# Changing an antibody Fv against a Taibaiella TonB family protein

The target was a TonB family protein from Taibaiella, possibly a single domain of it: MKRILLFLLLTGTCYAAPAQQATSAVQREVLTTAEQMPEFPGGNAALYKFLKKNIKYPKKARREKTEGKLVVRFVVEPDGSLSNPVVVDKVGNGCEEELLRVIRKMPRWNPGREQGAFVAVYYTLPISFSF

The starting Fv, with H: and L: marking its heavy and light chain residues, numbered sequentially along each chain: VH: EVKLHQSGAELVNPGASVKISCKAPGYDFTRYAIEWVKQRPGHGLEWIGEIAPLTGRTNYNEKFKDKATFTADTSSNTAYMQLSSLTSDDSAVYYCAKGLLHYWGQGTTVTVSS VL: DIELTQSPSSMYASLGERVTITCKASQDINKHFNWFQQKPGKSPKTLIYHSSKLMDGVPSRFSGSGSGQDYSLIISSLEFEDMGIYYCLQTKKYPYTFGGGTKLELK

Predicted structure:
């Protein structure tokens, strides 16, 4: 799948902050966009190389010939750690668990920046499982 | 007001090392990168790289990856740059800066004697 | 590396004159772009960040504009204290890179 789809999904799947967040008490804000967006070390090419190297097609998914697009959203924290992963679109048969396992193995990301400060930003990661 | 205070001028022999400090009080030291910049007469400004103080994550300009080493001490709000194997080409003013170069230190002159 | 081509390399201008300095990037940098001023014997001072946002304490006669590859610094009415060298910087992609500078001298 082209890198353009990843960027479009990032912008199109940004966490929509409802009006109630604007009325909440002071708390940590996770941005949907920032002046500098978070990035896997080495950029998108390095990200997909890491995913290709580390993702193992689950046994059950291979046996049942399961294919599809898996989408996970997580937070890139100001320290570059990843938190609060949420599965947005499922594939089943162990694919979600496998992608989540690989996400936990990722190095710290380059965090997002807003006015020079490191900030928390949502990231949406689409992955196709296919033979 | 953010004030980055750098250590004083250095006169050093070729082949030696020097360590420049950048004290950054008055803000949350861990929320911003510290950047390092070189300026020589007639050569403009060169970005050496940056450090994220909380994690120690560094990004070096490839030109300087074998020359400069960054560290940061969050207990003292101080960043450091060590320059190694000094030559006359390393004679320059070196700046630290904060937060994508929004605020700059006063500069540290390094002179490598012949 | 992203190259920044700054124009002009030097210029003379009169007090009260409108001054424009330009900086062109070799690729789209999407406003990840700063302007600095350096007076003789001083450290650089950031004037403009994110293409068009003024740093606190910077006089309103300074403004920045641009997007994509093309950026400008404008001094609406030149004052004596505006003499110095102006640099542009991109922060879109490592390594961060500076323009070659524009020396601004008063007539």
């Amino acid at each position: 799948m082209k890198r353009i789809l990843l960027f479009l999904l990032l912008t199109g799947t940004c966490y929509a902050a409802p009006a109630q967040q604007a009325t909440s008490a002071v708390q940590r804000e996770v941005l949907t966009t920032a002046e500098q967006m978070p990035e896997f070390p080495g950029g998108n090419a390095a990200l997909y190389k890491f995913l290709k190297k580390n993702i193992k097609y689950p046994k059950k998914a291979r046996r049942e010939k399961t294919e599809g697009k898996l989408v996970v959203r997580f937070v890139v924290e100001p320290d570059g750690s990843l938190s609060n992963p949420v599965v947005v679109d499922k594939v089943g048969n162990g694919c979600e668990e496998e992608l989540l396992r690989v996400i936990r193995k990722m190095p710290r990301w380059n965090p997002g920046r807003e006015q020079g400060a490191f900030v928390a930003v949502y990231y949406t990661l689409p992955i196709s499982f296919s033979f | 007001e953010v004030k980055l205070h750098q250590s004083g001028a250095e006169l050093v022999n070729p082949g030696a090392s020097v360590k420049i400090s950048c004290k950054a009080p008055g803000y949350d030291f861990t929320r911003y990168a510290i950047e390092w910049v070189k300026q020589r007469p007639g050569h403009g400004l060169e970005w050496i790289g940056e450090i994220a103080p909380l994690t120690g994550r560094t990004n070096y300009n490839e030109k300087f990856k074998d020359k400069a080493t960054f560290t940061a001490d969050t207990s003292s709000n101080t960043a450091y740059m060590q320059l190694s194997s000094l030559t006359s080409d390393d004679s320059a003013v070196y700046y630290c800066a904060k937060g994508l170069l929004h605020y700059w230190g006063q500069g540290t002159t390094v002179t490598v004697s012949s | 590396d992203i190259e920044l081509t700054q124009s002009p390399s030097s210029m003379y201008a009169s007090l009260g004159e409108r001054v424009t300095i330009t900086c062109k990037a070799s690729q789209d940098i999407n406003k990840h772009f700063n302007w600095f001023q350096q007076k003789p014997g001083k450290s650089p001072k950031t004037l403009i960040y994110h293409s068009s946002k003024l740093m606190d304490g910077v006089p309103s006669r300074f403004s920045g504009s641009g997007s994509g590859q093309d950026y400008s610094l404008i001094i609406s009415s030149l004052e004596f204290e505006d003499m110095g060298i102006y640099y542009c910087l991109q922060t879109k992609k490592y390594p961060y890179t500076f323009g070659g500078g524009t020396k601004l001298e008063l007539k």

All structures and binding effects below came from model predictions, and experiments might show otherwise.

## Round 1: H:L100Y + L:H50R

H:L100Y + L:H50R gave a large predicted loss against the starting design, the first incumbent. H:L100 in CDR-H3 had rested against target R113 and G116, and L:H50 in CDR-L2 against target E35. The variant could not be placed reliably, so its contacts were unknown. Either larger side chain may have crowded the interface, even though arginine would complement a glutamate in charge.

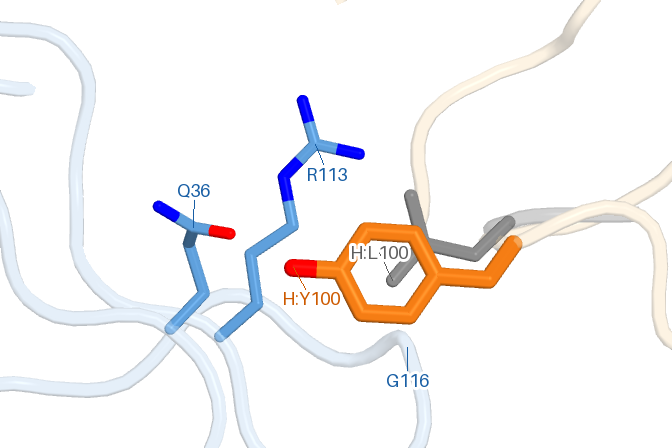
H:L100Y near target Q36, R113 and G116, with the old side chain gray, the new one orange and target residues blue. Here and below, any dashes link polar atoms that lie close in one sampled model; the text goes by what most predictions agree on, which may be fewer bonds.

## Round 2: H:R31D + H:A52G

With H:R31D + H:A52G, the modelled interaction got weaker. Position H:31 in CDR-H1 kept its hydrogen bond to target F118, which ran between the two backbones. H:A52 in CDR-H2 had packed against F118, whereas glycine hardly reached it. Removing a methyl group beside an aromatic ring was a plausible cost, though the charge reversal could have contributed.

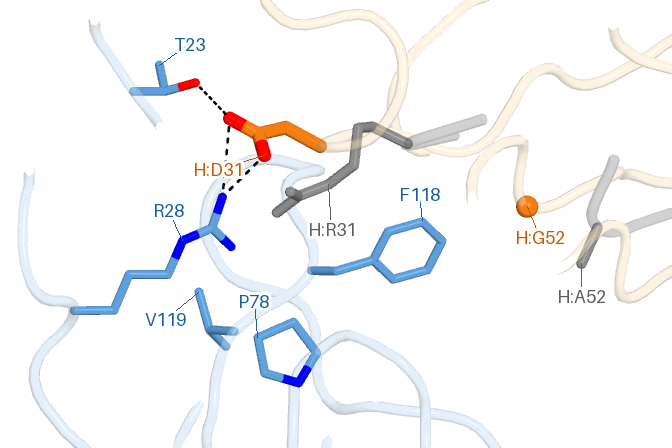
H:R31D and H:A52G, with target residues including P78, F118 and V119.

## Round 3: H:Y32W + H:A33D

H:Y32W + H:A33D made the modelled interaction much weaker. In the incumbent's CDR-H1, H:Y32 lay against target G116 and A117, and H:A33 against target F118. No dependable pose emerged for the variant. Burying a carboxylate beside a phenyl ring would probably be costly, but its effect could not be separated from that of the bulkier tryptophan.

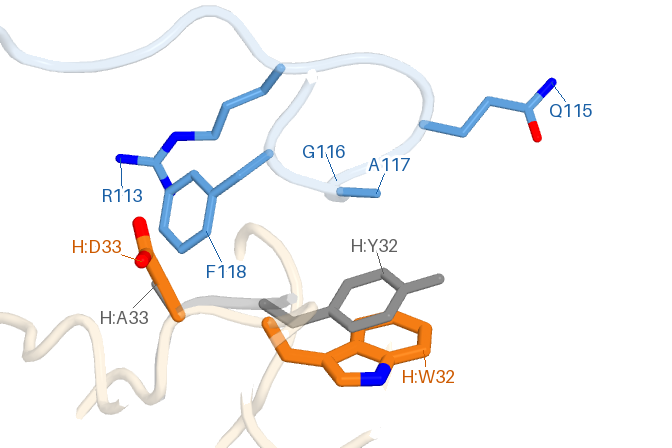
H:Y32W and H:A33D overlaid on the earlier design's pose, near target R113, G116, A117 and F118.

## Round 4: H:A33P + H:E50D

A large predicted loss followed H:A33P + H:E50D. The original residues had supplied packing against target F118 and a salt bridge from CDR-H2 to target R113, respectively, and the variant's binding geometry was uncertain. Proline may have distorted CDR-H1, or aspartate, one methylene shorter than glutamate, may have fallen short of the arginine.

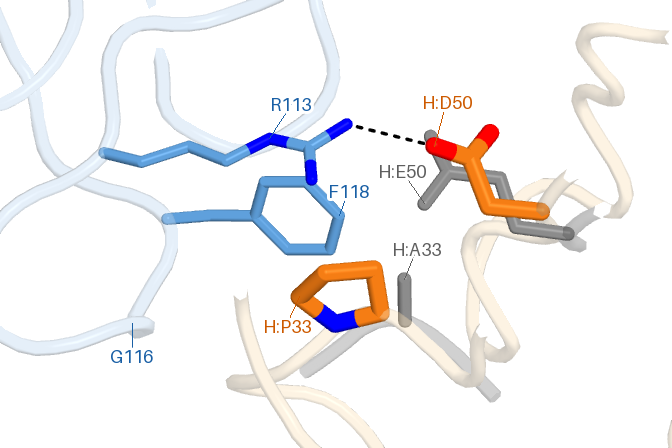
H:A33P and H:E50D beside target R113, G116 and F118.

## Round 5: H:R57Q + H:G99L

H:R57Q + H:G99L weakened the modelled interaction sharply. H:R57 in CDR-H2 had only grazed target W109, N110 and P111, as H:G99 in CDR-H3 had target G116. These faint contacts did not explain the result, and there was no trustworthy new pose. Possibly CDR-H3 depended on glycine's small size or backbone freedom.

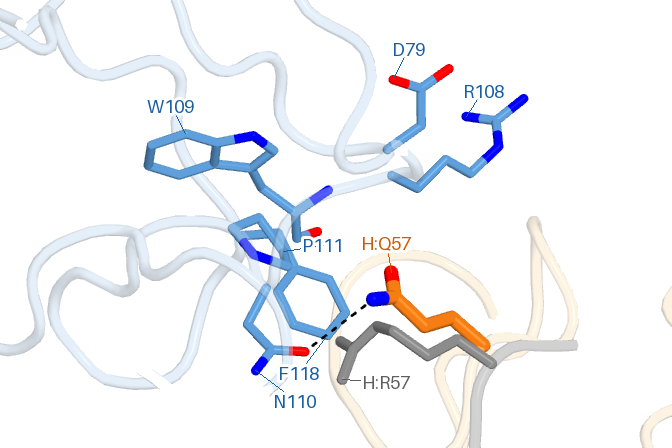
H:R57Q, with target residues including W109, N110 and P111.

## Round 6: H:R31D + L:Y96F

H:R31D + L:Y96F left predicted binding about the same, and the incumbent stayed. The H:31 backbone bond to target F118 persisted. Without its hydroxyl, L:F96 in CDR-L3 lost the hydrogen bond to target R113 and merely brushed target Q36. Unless the changes offset each other, that bond was dispensable here, and H:A52G became the likelier cause of the loss in round 2.

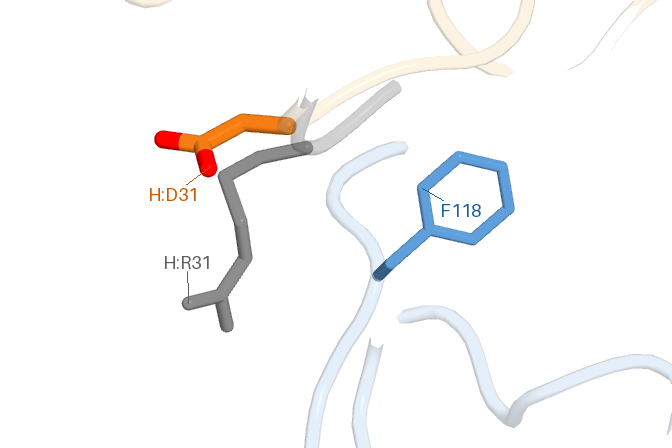
H:R31D near target F118, with the old binder superimposed on the new pose.

## Round 7: H:Y32W + L:T91L

The result of H:Y32W + L:T91L was a predicted loss. Tryptophan still covered target G116 and A117, and L:91 in CDR-L3 retained its backbone hydrogen bond to target Q36. However, L:Y96 no longer bonded to target R113. Since round 6 had tolerated losing that bond, its absence may have been a symptom of added bulk shifting the interface.

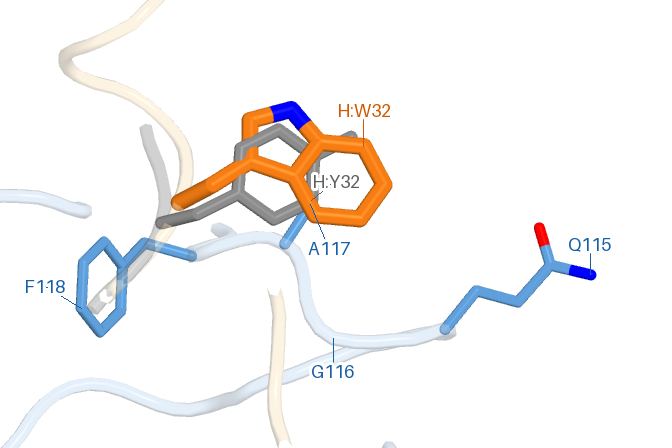
H:Y32W alongside target Q115, G116, A117 and F118.

## Round 8: H:R57N + H:G99H

The modelled interaction got far weaker with H:R57N + H:G99H. Both original residues had touched the target only lightly, and the variant could not be positioned with confidence. As in round 5, a side chain at H:99 may not have fitted, but both rounds also removed H:R57, leaving the cause unresolved.

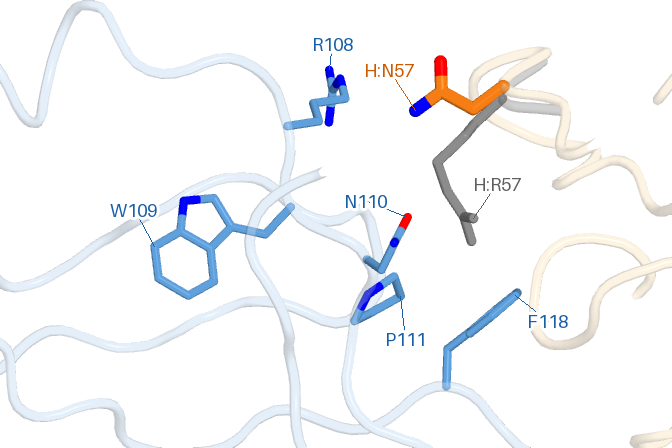
H:R57N overlaid on the earlier design's pose, near target W109, N110 and P111.

## Round 9: H:R31V + H:Y32Q

H:R31V + H:Y32Q produced a large predicted loss. This stretch of CDR-H1 had held target G116, A117 and F118 through packing and a backbone bond, and no reliable arrangement was found afterwards. Flexible, polar glutamine was perhaps a poor substitute for a flat ring, while branched valine could have altered the backbone.

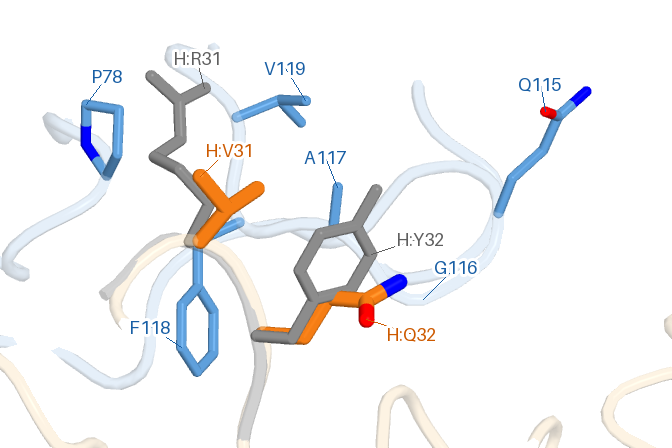
H:R31V and H:Y32Q placed on the earlier design's pose, near target G116, A117 and F118.

## Round 10: H:L54H + L:Y49T

Predicted binding was essentially unchanged by H:L54H + L:Y49T, and neither change was kept. In CDR-H2, leucine had scarcely met target D79, while histidine packed against target D79 and F118 and hydrogen-bonded to the backbone of target P78. Framework position L:49 lost its marginal contact with target Q115, and the salt bridge from L:K53 to target E35 disappeared. The effects may have cancelled.

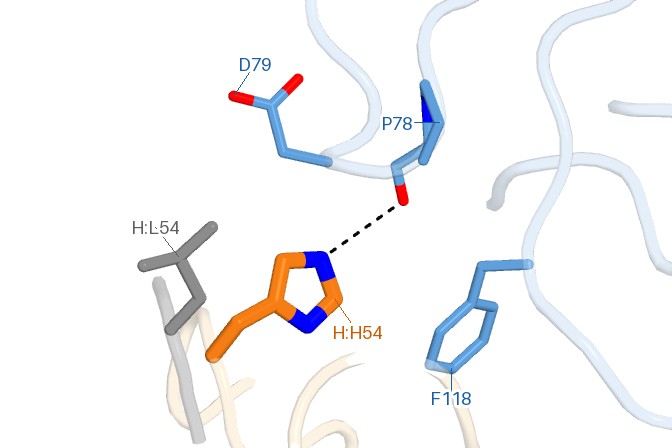
H:L54H beside target P78, D79 and F118.

## Round 11: H:A33T + L:Y96L

H:A33T + L:Y96L weakened the modelled interaction. Threonine stayed against target F118 and added a hydrogen bond to target R113, while L:L96 gave up tyrosine's bond to R113 and found no steady partner. H:L54 gained packing against target D79, but H:A52, H:T55 and H:L100 lost theirs against target F118, D79 and G116, respectively. The new bond apparently did not make up for a poorer overall fit.

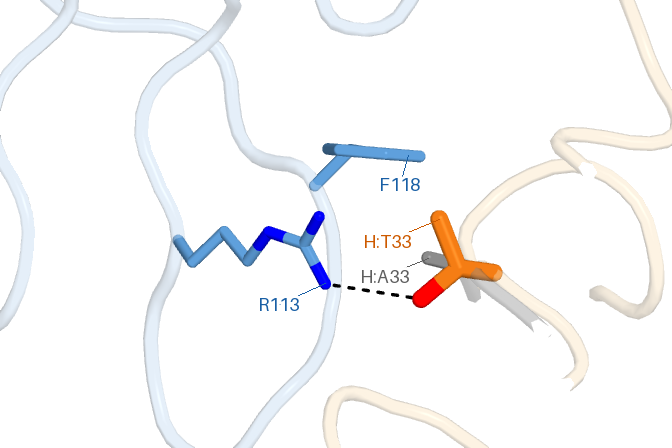
H:A33T with target R113 and F118.

## Round 12: L:H32N + L:S52T

L:H32N + L:S52T brought a predicted gain, and the variant became the incumbent. L:H32 in CDR-L1 had packed against target E35 and Q36 and hydrogen-bonded to the E35 backbone, whereas asparagine only skimmed both. L:52 in CDR-L2 had no steady target contact before or after. The contacts did not explain the gain, although a smaller residue at L:32 might have relieved strain.

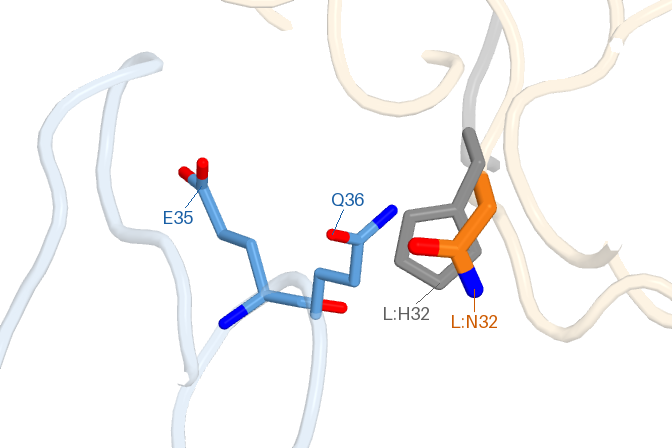
L:H32N next to target E35 and Q36.

## Round 13: H:R31K + L:T91H

With H:R31K + L:T91H, the modelled interaction got stronger, and both changes joined the incumbent. H:31 and L:91 kept their backbone bonds to target F118 and Q36, respectively. Elsewhere, the binder's H:E35 gained a salt bridge to target R113, and L:Y49 settled against target E35. A subtle repositioning may have improved the charge pairing around R113, but neither change could be credited alone.

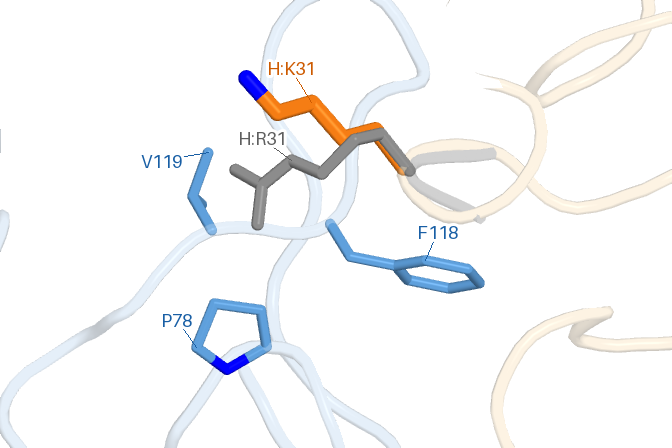
H:R31K near target P78, F118 and V119.

## Round 14: H:K31A + H:Y32H

Against the updated incumbent, H:K31A + H:Y32H was a predicted loss. The backbone bond to target F118 survived, and histidine preserved the packing against target G116 and A117 while adding a hydrogen bond to the G116 backbone. Both contacts gained in round 13 vanished, however, which may have outweighed the new bond.

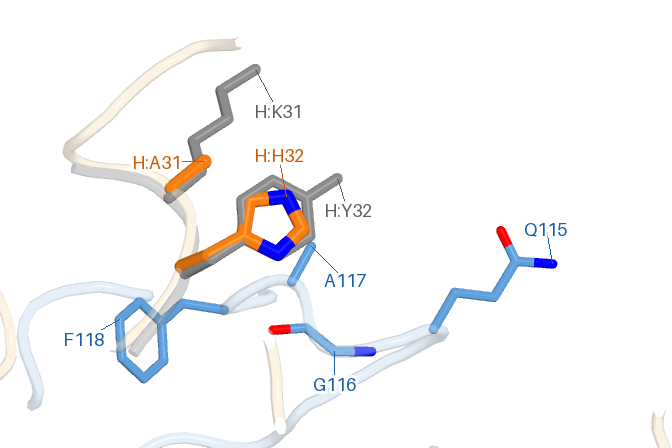
H:K31A and H:Y32H beside target Q115, G116, A117 and F118.

## Round 15: H:K31M + H:H102Q

H:K31M + H:H102Q led to a weaker modelled interaction. Methionine maintained the backbone bond to target F118. H:H102 in CDR-H3 had leaned on target Q115, but glutamine made only glancing contact with Q115 and G116, and both round 13 contacts were lost again. The histidine ring, the lysine's charge or both may have helped seat the binder.

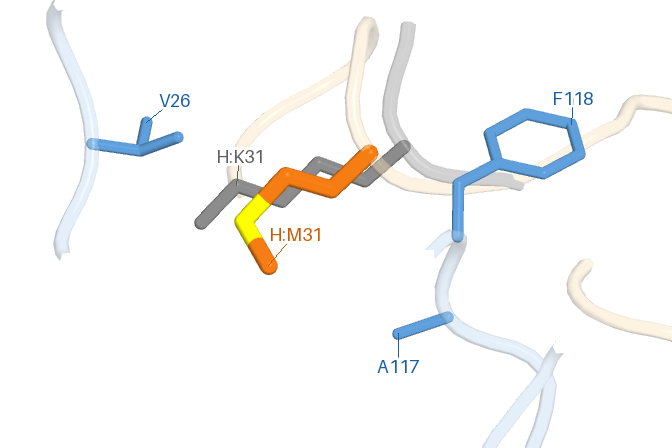
H:K31M with target V26, A117 and F118.

## Round 16: H:K31D + L:H91I

A predicted loss came with H:K31D + L:H91I. Both positions retained their backbone bonds, yet H:E35 lost its salt bridge to target R113, and L:Y96 lost hydrogen bonds to target Q36 and R113. Given that aspartate at H:31 seemed tolerated in round 6, isoleucine may have disturbed this polar cluster, as leucine perhaps did in round 7.

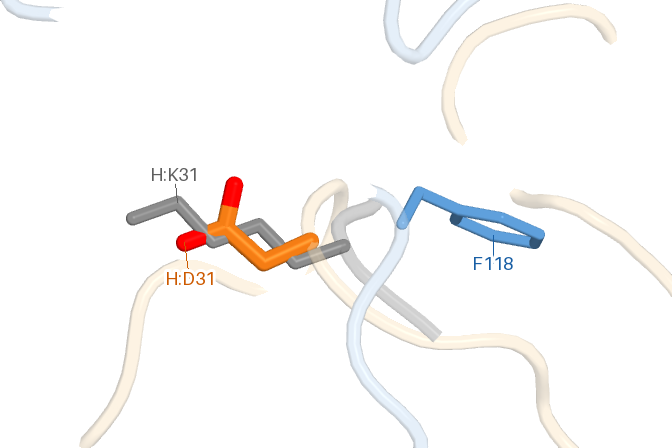
H:K31D beside target F118.

## Round 17: H:Y32G + H:T55S

H:Y32G + H:T55S greatly weakened the modelled interaction. Tyrosine's packing against target G116 and A117 gave way to faint contact with G116 and F118. In CDR-H2, threonine had rested on target D79, while serine just brushed D79 and R108. H:A33 also lost its packing against target F118, and H:E35 its salt bridge to target R113. Removing the ring plausibly loosened CDR-H1, though serine may have shared the blame.

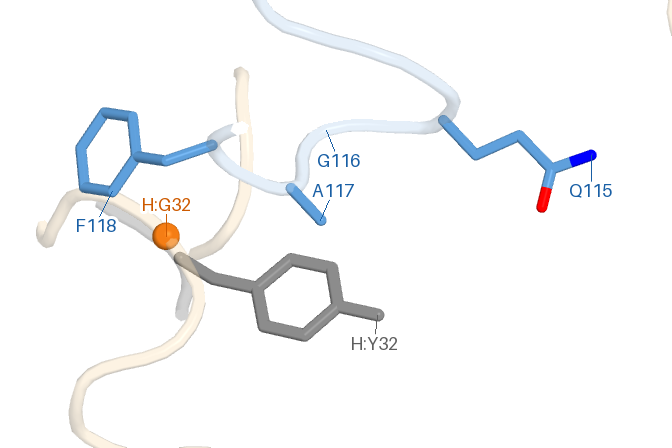
H:Y32G alongside target Q115, G116, A117 and F118.

## The final design and what the predictions favored

The best design was the incumbent from round 13. It carried H:R31K + L:H32N + L:S52T + L:T91H and showed a large predicted gain over the start, with a confidently modelled interface.

Its sequences were: VH: EVKLHQSGAELVNPGASVKISCKAPGYDFTKYAIEWVKQRPGHGLEWIGEIAPLTGRTNYNEKFKDKATFTADTSSNTAYMQLSSLTSDDSAVYYCAKGLLHYWGQGTTVTVSS VL: DIELTQSPSSMYASLGERVTITCKASQDINKNFNWFQQKPGKSPKTLIYHSTKLMDGVPSRFSGSGSGQDYSLIISSLEFEDMGIYYCLQHKKYPYTFGGGTKLELK

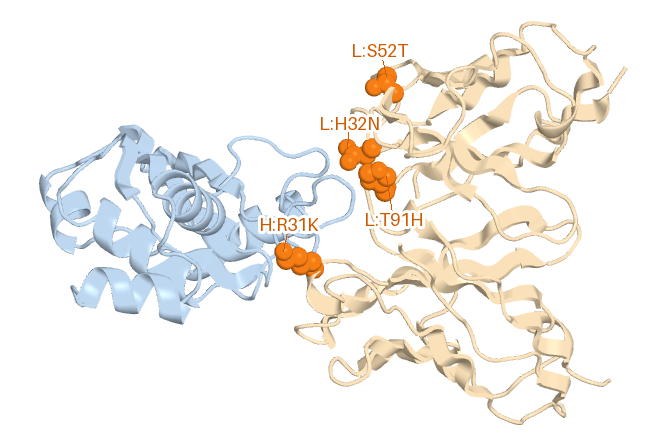
The whole final complex, with the target pale blue, the binder pale orange and side chains that differ from the start as orange spheres.

The predictions favored a binder that surrounded target R113 with acidic and hydroxyl groups. H:E35 and H:E50 supplied salt bridges, L:Y94 and L:Y96 supplied hydrogen bonds, and H:L100 packed alongside. Along target G116 to F118, the preferred arrangement was tyrosine at H:32 and small alanines at H:33 and H:52. The best design had lysine at H:31, although the backbone bond there survived several different side chains.

Around target E35, Q36 and Q115, the favored design used rings at L:Y49, L:H50 and H:H102, a positive charge at L:K53, histidine at L:91 and a small, polar asparagine at L:32. H:T55 against target D79 and a hydrogen bond from H:R57 to target N110 completed the interface.

Because every change came paired, the warnings were tentative. The predictions argued against replacing H:Y32 or H:A33, trimming H:E50 or H:A52, enlarging H:G99 or H:L100, and putting branched hydrophobic residues at L:91. Adding a local hydrogen bond never sufficed for a predicted gain when contacts elsewhere were lost.